User: The target is a helix-turn-helix domain protein from Oscillospiraceae: MKEVKSNVITGKEFKEIREYKGLSLRDVAKFCDVSPQLIGQIEQGKKYFTENNYQQIIDAMNLATVAKASGELEKHKGIKLTTNK
The starting nanobody, numbered sequentially along its chain, is: QVQLVESGGGLVQAGGSLRLSCAASESISSIYAMGWFRQAPGPEREFVATILIDRDRTYYRNSVKGRFTISRDNAKNTVYLQMNNMKPEDTAVYYCAATKEPALNPPGFFSYWGQGTQVTVSS

Folding the sequences together gives this model.
Amino acid sequence: MKEVKSNVITGKEFKEIREYKGLSLRDVAKFCDVSPQLIGQIEQGKKYFTENNYQQIIDAMNLATVAKASGELEKHKGIKLTTNK
Amino acid sequence: QVQLVESGGGLVQAGGSLRLSCAASESISSIYAMGWFRQAPGPEREFVATILIDRDRTYYRNSVKGRFTISRDNAKNTVYLQMNNMKPEDTAVYYCAATKEPALNPPGFFSYWGQGTQVTVSS
């Protein structure tokens, strides 16, 4: 049997990198189908990266990095939210 | 070390089209992501488009979505930016960028940059 996960970063490593880059969980979640809550649970070790979500979440962090550097991250452009109650 | 060389810049009339090329000095199949940025006169370089090479996943700045297309040709080690329906506000120096690994490293995402190519859109 082959130990196949040797190149997968841990949730803790993901959190360290994300925070180093100044990205919120919501920033990352804008670029994948995974909720910020689930990403946070993976970071805390309460859930794990799966084959179905790992690459998607990694790609999302990289795209969020690009968006932050270009100034497009702080707001969802073209989205107007009703916050008045 | 990856060297990137842009070409295809020039003068185009509003509503016209232009295709930029970015040739990499090594196989782009070994490159995680490539992208295009642009800088008009002023301090800020803005994101235009990116492609995750292996996954063939693309993302665009909202203002160019539907007008610009990023693509790759692995055989030529080249990434393209097809720019259609161009507008005067697209005038800028366009930079190709690349990273060989997921963005785990400061200074924060793309590690390799080309010299830039000027694109000017006249009315």
Which site are we looking at?

Reply: A mostly helical surface, including target residues 17 to 21, 31 and 55 to 70, with nearby loops. All structures and binding effects here come from computation, not measurement.

User: With the start as the baseline, is T50K/R55L/A103S/G108Q a predicted improvement?

Reply: No, it's a step backward. Neither design has a reliable pose, so contacts cannot explain the effect of these CDR2 and CDR3 mutations.

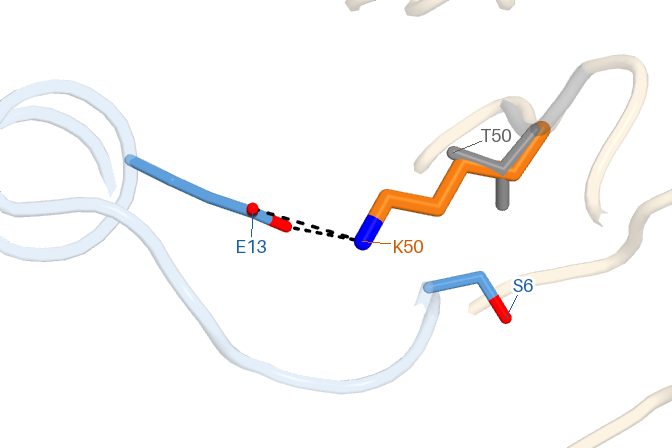
T50K near target S6 and E13, the old binder overlaid on the new pose, with the old side chain gray, the new orange and the target blue. Here and below, any dashes link polar atoms that lie close in one sampled model; a bond that most other predictions lack is treated as absent in the text.

User: Is predicted binding preserved, improved or reduced following A103L/G108S/F110Y/S111D?

Reply: Greatly improved, and this becomes the baseline. A credible pose emerges, with CDR3's L103 against target I58, while the other three new residues make no lasting contact. Leucine plausibly reaches a hydrophobic patch that alanine cannot, though its contribution isn't isolated.

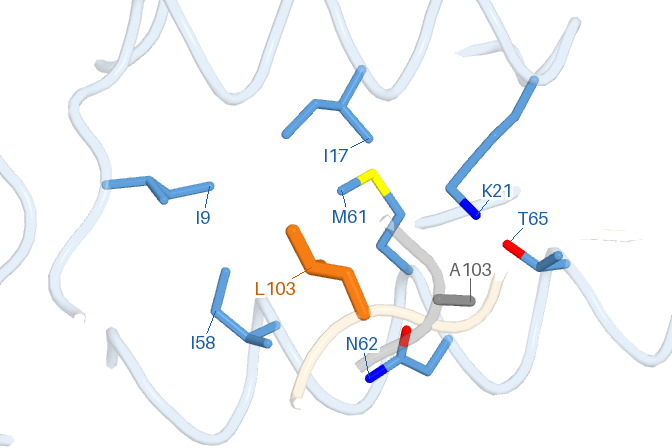
A103L among target I17, K21, I58 and N62.

User: Is Y59I/L103S modelled as tighter or looser?

Reply: Far looser, with no reliable pose. In the baseline, CDR2's Y59 lies against target F31, V66 and A67. Losing that ring and making position 103 small and polar probably weakens two hydrophobic contacts at once.

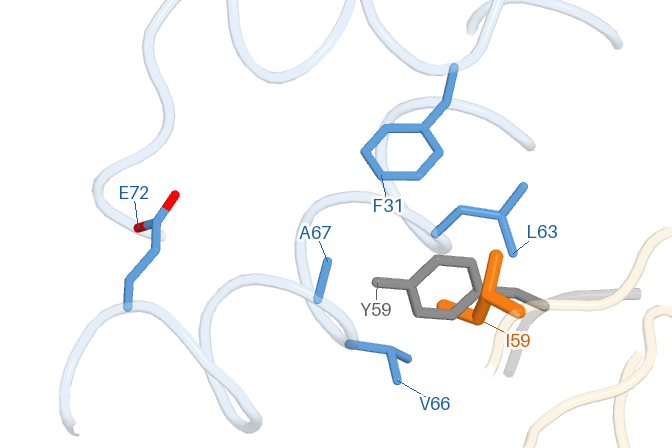
Y59I near target F31, V66 and A67.

User: Does L52F/Y59F undermine the baseline's predicted binding?

Reply: Yes, severely, and the pose becomes uncertain. CDR2's L52 normally nestles against target D59 and L63. A ring may fit less well there, or Y59 may need its hydroxyl.

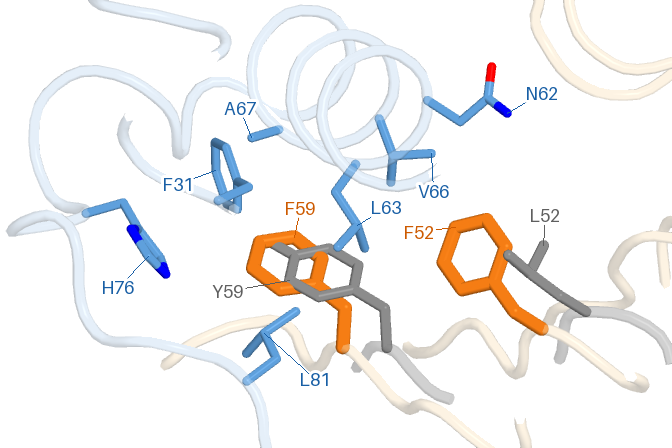
L52F/Y59F near target F31, L63 and V66.

User: Would R55G/L103Y/F109R be expected to lose grip?

Reply: Yes, its grip would loosen sharply, leaving no dependable pose. The baseline's R55, in CDR2, touches target Q55 and forms a salt bridge with target D59, which glycine cannot do. CDR3's F109 covers target T65, V66 and A69, a largely nonpolar patch that probably suits arginine poorly. Tyrosine also adds bulk beside target I58.

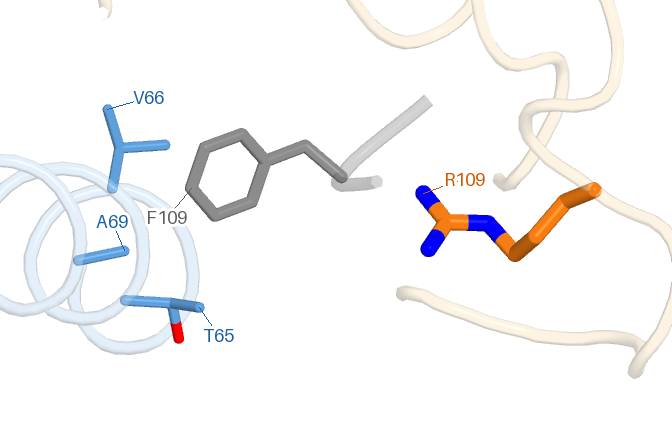
F109R overlaid on the baseline pose near target T65, V66 and A69.

User: Is P102G/L103A a predicted improvement?

Reply: No, it's a large step backward, without a settled pose. The backbone of CDR3's P102 hydrogen-bonds to target N62. Glycine may make that loop too flexible, while alanine shortens the reach toward target I58.

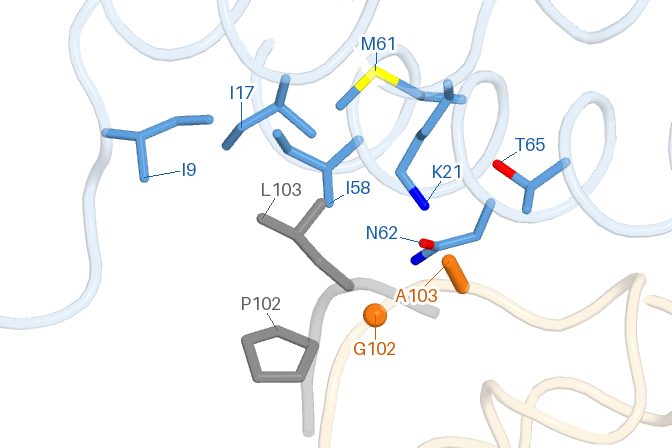
P102G/L103A overlaid on the baseline pose near target I58 and N62.

User: What happens to modelled binding with Y32F/N105T?

Reply: It is greatly reduced, and no clear pose remains. CDR1's Y32 rests on target N62 and hydrogen-bonds to both it and target D59, whereas CDR3's N105 only grazes target K21. The missing hydroxyl is therefore the likelier cause.

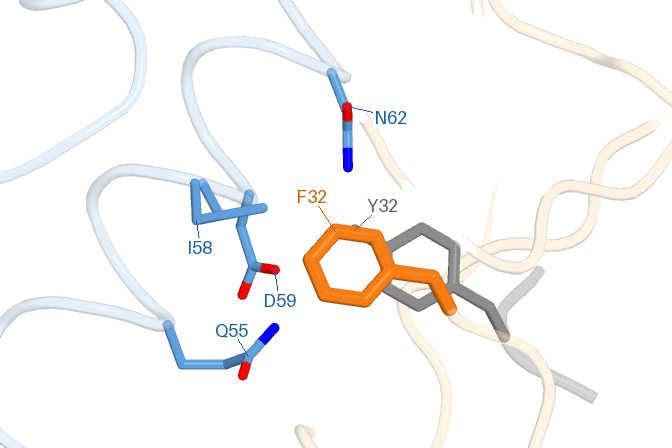
Y32F near target D59 and N62.

User: Is Y59W/P106H/F109L predicted to be tighter or looser?

Reply: Much looser, with an unresolved pose. Tryptophan may crowd the space by target F31, and the other mutations alter CDR3's P106 and F109, both of which touch target T65. The effects can't be separated.

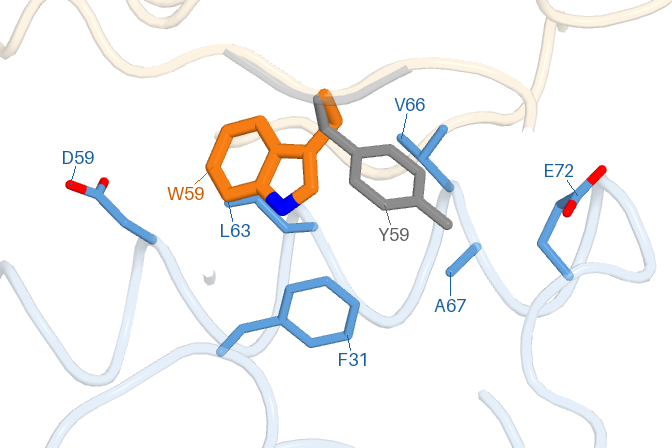
Y59W overlaid on the baseline pose near target F31, V66 and A67.

User: Does R55S/Y59S/F109R undermine the modelled binding?

Reply: Yes, heavily, and no trustworthy pose survives. Serine at 55 cannot make the salt bridge to target D59, and both rings flanking target V66 give way to polar side chains, probably sacrificing hydrophobic packing.

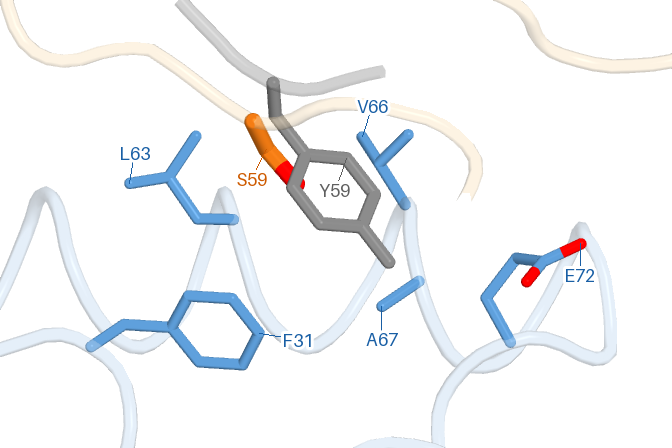
Y59S near target F31, V66 and A67.

User: Would Y59F/Y110S lose grip in the model?

Reply: Yes, it would loosen greatly, and the pose is uncertain. Phenylalanine keeps the ring at 59, and CDR3's Y110 has no stable target contact to lose, so contacts don't explain this. The Y59 hydroxyl may matter, or Y110 may support its loop.

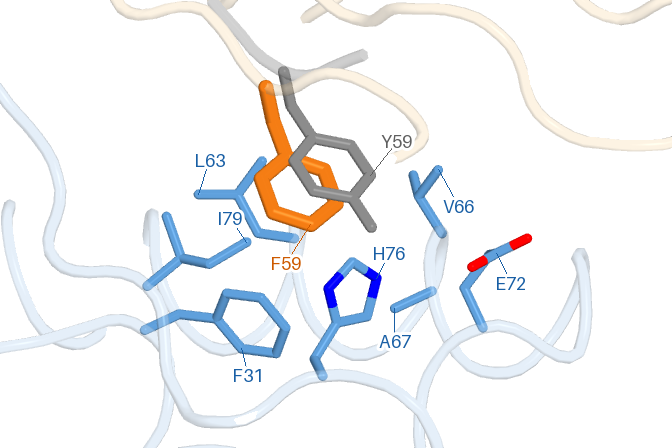
Y59F near target F31, V66 and A67.

User: Is Y32F/R55K/L103S/L104F expected to improve on the baseline?

Reply: No, it falls far behind, with no firm pose. CDR3's L104 sits against target N62, and its backbone hydrogen-bonds to target K21 and N62, an arrangement a ring could disturb. Lysine keeps the charge at 55, but the Y32 hydroxyl and the leucine at 103 both go.

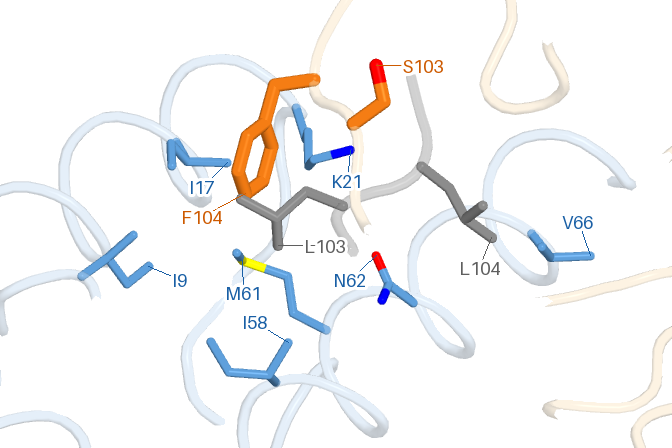
L103S/L104F overlaid on the baseline pose near target K21, I58 and N62.

User: Is predicted binding preserved, improved or reduced by L52Y/F109Y?

Reply: Sharply reduced, without a credible pose. Tyrosine adds bulk at 52 beside target L63 and a hydroxyl at 109 near target V66. Either could spoil the fit.

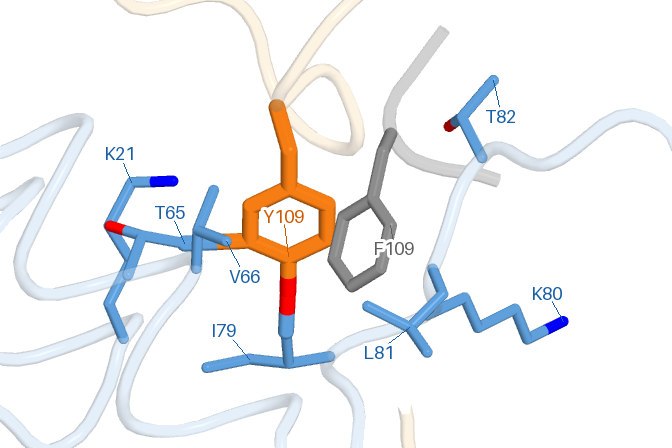
F109Y near target T65, V66 and L81.

User: Is E101D/F109L modelled as tighter or looser?

Reply: Tighter, and it becomes the baseline. In CDR3, neither acidic residue at 101 holds a target contact, and L109 gives up phenylalanine's packing on target T65, V66 and A69. Contacts don't account for the gain, but the ring at 109 appears dispensable here.

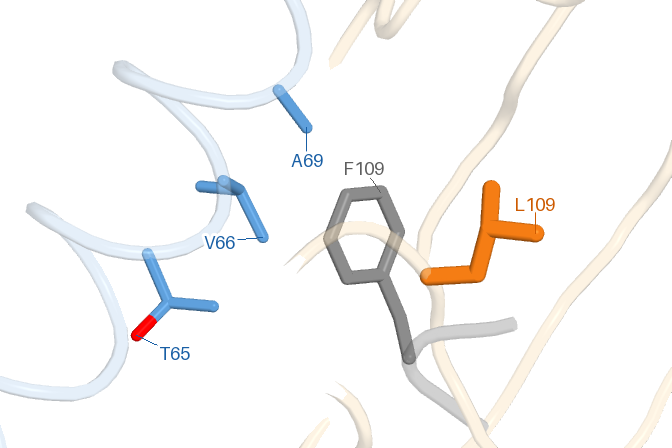
F109L near target T65, V66 and A69.

User: Does Y59H/T99W/Y110V undermine that predicted binding?

Reply: Yes, considerably, and the pose becomes unclear. Histidine is smaller and more polar than the tyrosine lying on target F31, V66 and A67. In CDR3, T99 makes no lasting contact and Y110 only brushes target V66, so those mutations might act through loop shape.

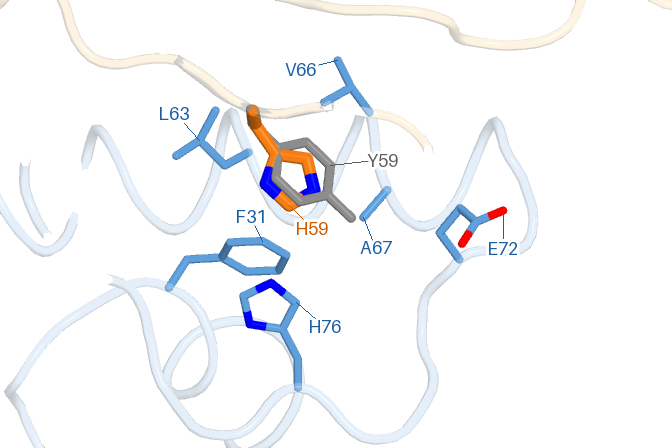
Y59H overlaid on the baseline pose near target F31, V66 and A67.

User: Would I31F/D56G/N105R be expected to lose grip?

Reply: No, its grip would tighten, making it the baseline. None of the new residues, one in each CDR, holds a steady contact, and N105's light touch on target K21 goes. However, binder L103 gains a backbone hydrogen bond to K21, and P106 now packs against target Y20 and K21, while binder N62 leaves target E72. The benefit may come indirectly, from a better-seated CDR3.

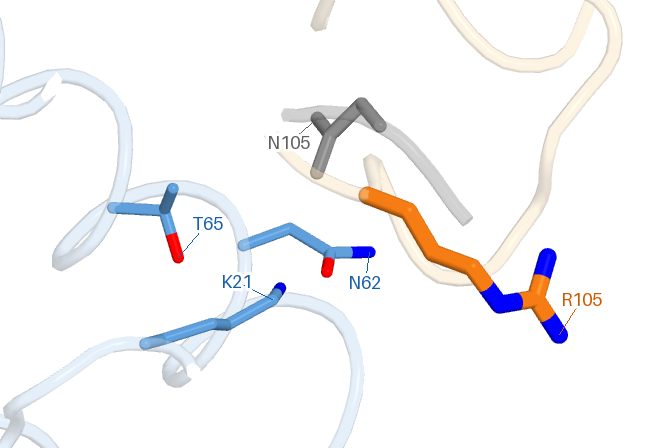
N105R near target K21, N62 and T65.

User: Is T50S/L52I/P106I a predicted improvement?

Reply: No, it's a major step backward, with no reliable pose. Binder T50 only skims target L63, but isoleucine changes the branching at 52 beside it. Replacing P106 may also relax the turn that meets target Y20 and K21.

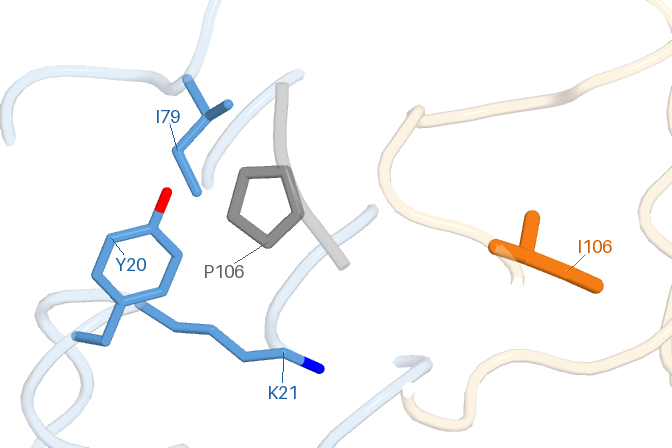
P106I overlaid on the baseline pose near target Y20 and K21.

User: How does modelled binding respond to L52F/R57L/S108D/L109F?

Reply: It is greatly reduced, and the pose shifts. CDR2's R57 hydrogen-bonds to the backbone of target F31 and lies along target L63, whereas leucine only grazes target D59. That loss is a plausible cause, since F52 still meets target D59 and L63, and position 108 stays out of contact.

New contacts don't compensate: F109 adds target L81 to T65, binder N62 regains target E72, and L104's backbone bonds to target K21.

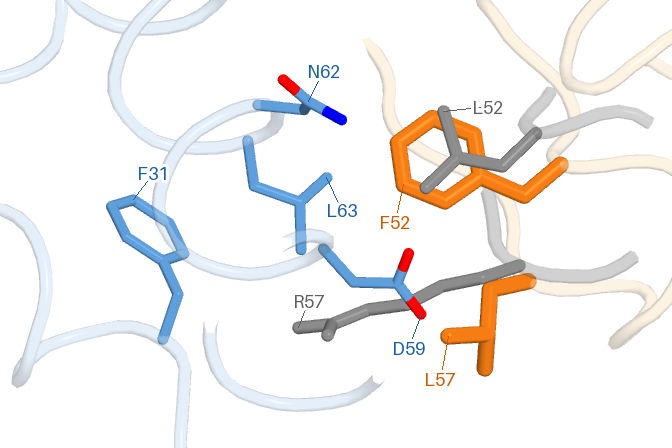
L52F/R57L near target F31, D59 and L63.

User: Is Y32L/L103H/L109Y predicted to be tighter or looser?

Reply: Far looser, with no settled pose. Baseline L103 sits among target I9, I17 and I58, a hydrophobic pocket likely to disfavor histidine. Leucine at 32 cannot supply tyrosine's hydrogen bonds, and position 109 grows bulkier beside target T65.

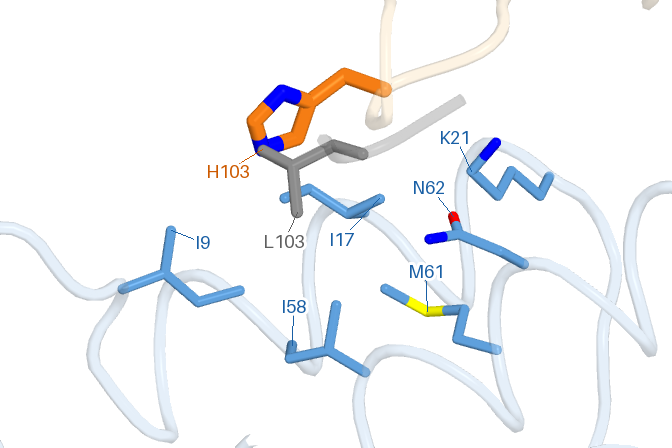
L103H among target I9, I17 and I58.

User: Does L52M/P102N/D111S undermine the predicted binding?

Reply: Yes, severely, leaving the pose in doubt. Methionine is more flexible than the leucine against target D59 and L63, and asparagine lacks the proline rigidity that may position the backbone bond to target N62. CDR3's D111 has no steady contact to lose.

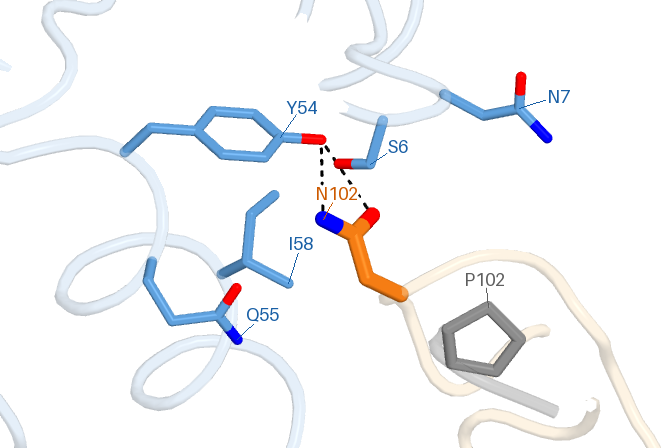
P102N near target Y54, Q55 and I58.

User: Which design comes out best?

Reply: The one combining A103L/G108S/F110Y/S111D, E101D/F109L and I31F/D56G/N105R. It is predicted to bind far better than the start, with a confident interface: QVQLVESGGGLVQAGGSLRLSCAASESISSFYAMGWFRQAPGPEREFVATILIDRGRTYYRNSVKGRFTISRDNAKNTVYLQMNNMKPEDTAVYYCAATKDPLLRPPSLYDYWGQGTQVTVSS

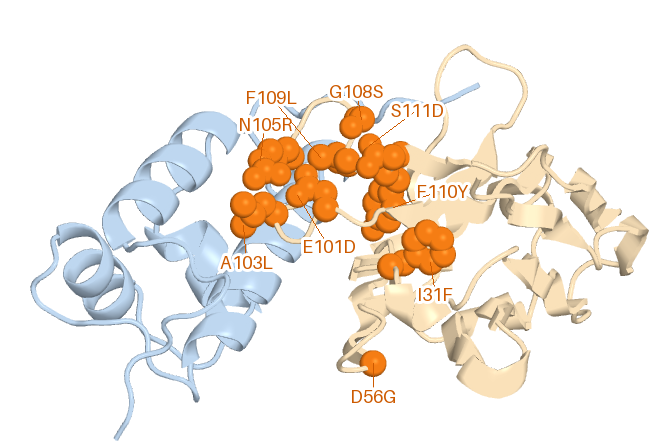
The final complex, with the target pale blue, the binder pale orange and side chains that differ from the start as orange spheres.

User: What does this target want from a binder?

Reply: The predictions favor leucine at binder position 103, filling the pocket of target I9, I17 and I58. Around it, CDR3 offers backbone hydrogen bonds to target K21 and N62, with prolines at 102 and 106 and leucines at 104 and 109 shaping the contact surface.

They also favor Y32 hydrogen-bonding to target D59 and N62, L52 against target L63, R55 beside target Q55, R57 reaching the backbone of target F31, and Y59 on target F31, V66 and A67. Framework F37, E44 and F47 extend the interface to target L81, K80, and V66 and S70, respectively.

The predictions argue against small, polar or aromatic residues at 103, replacing Y32, L52, the two CDR2 arginines or Y59, and removing either CDR3 proline. Every variant carries several mutations, so these preferences are inferences from combinations.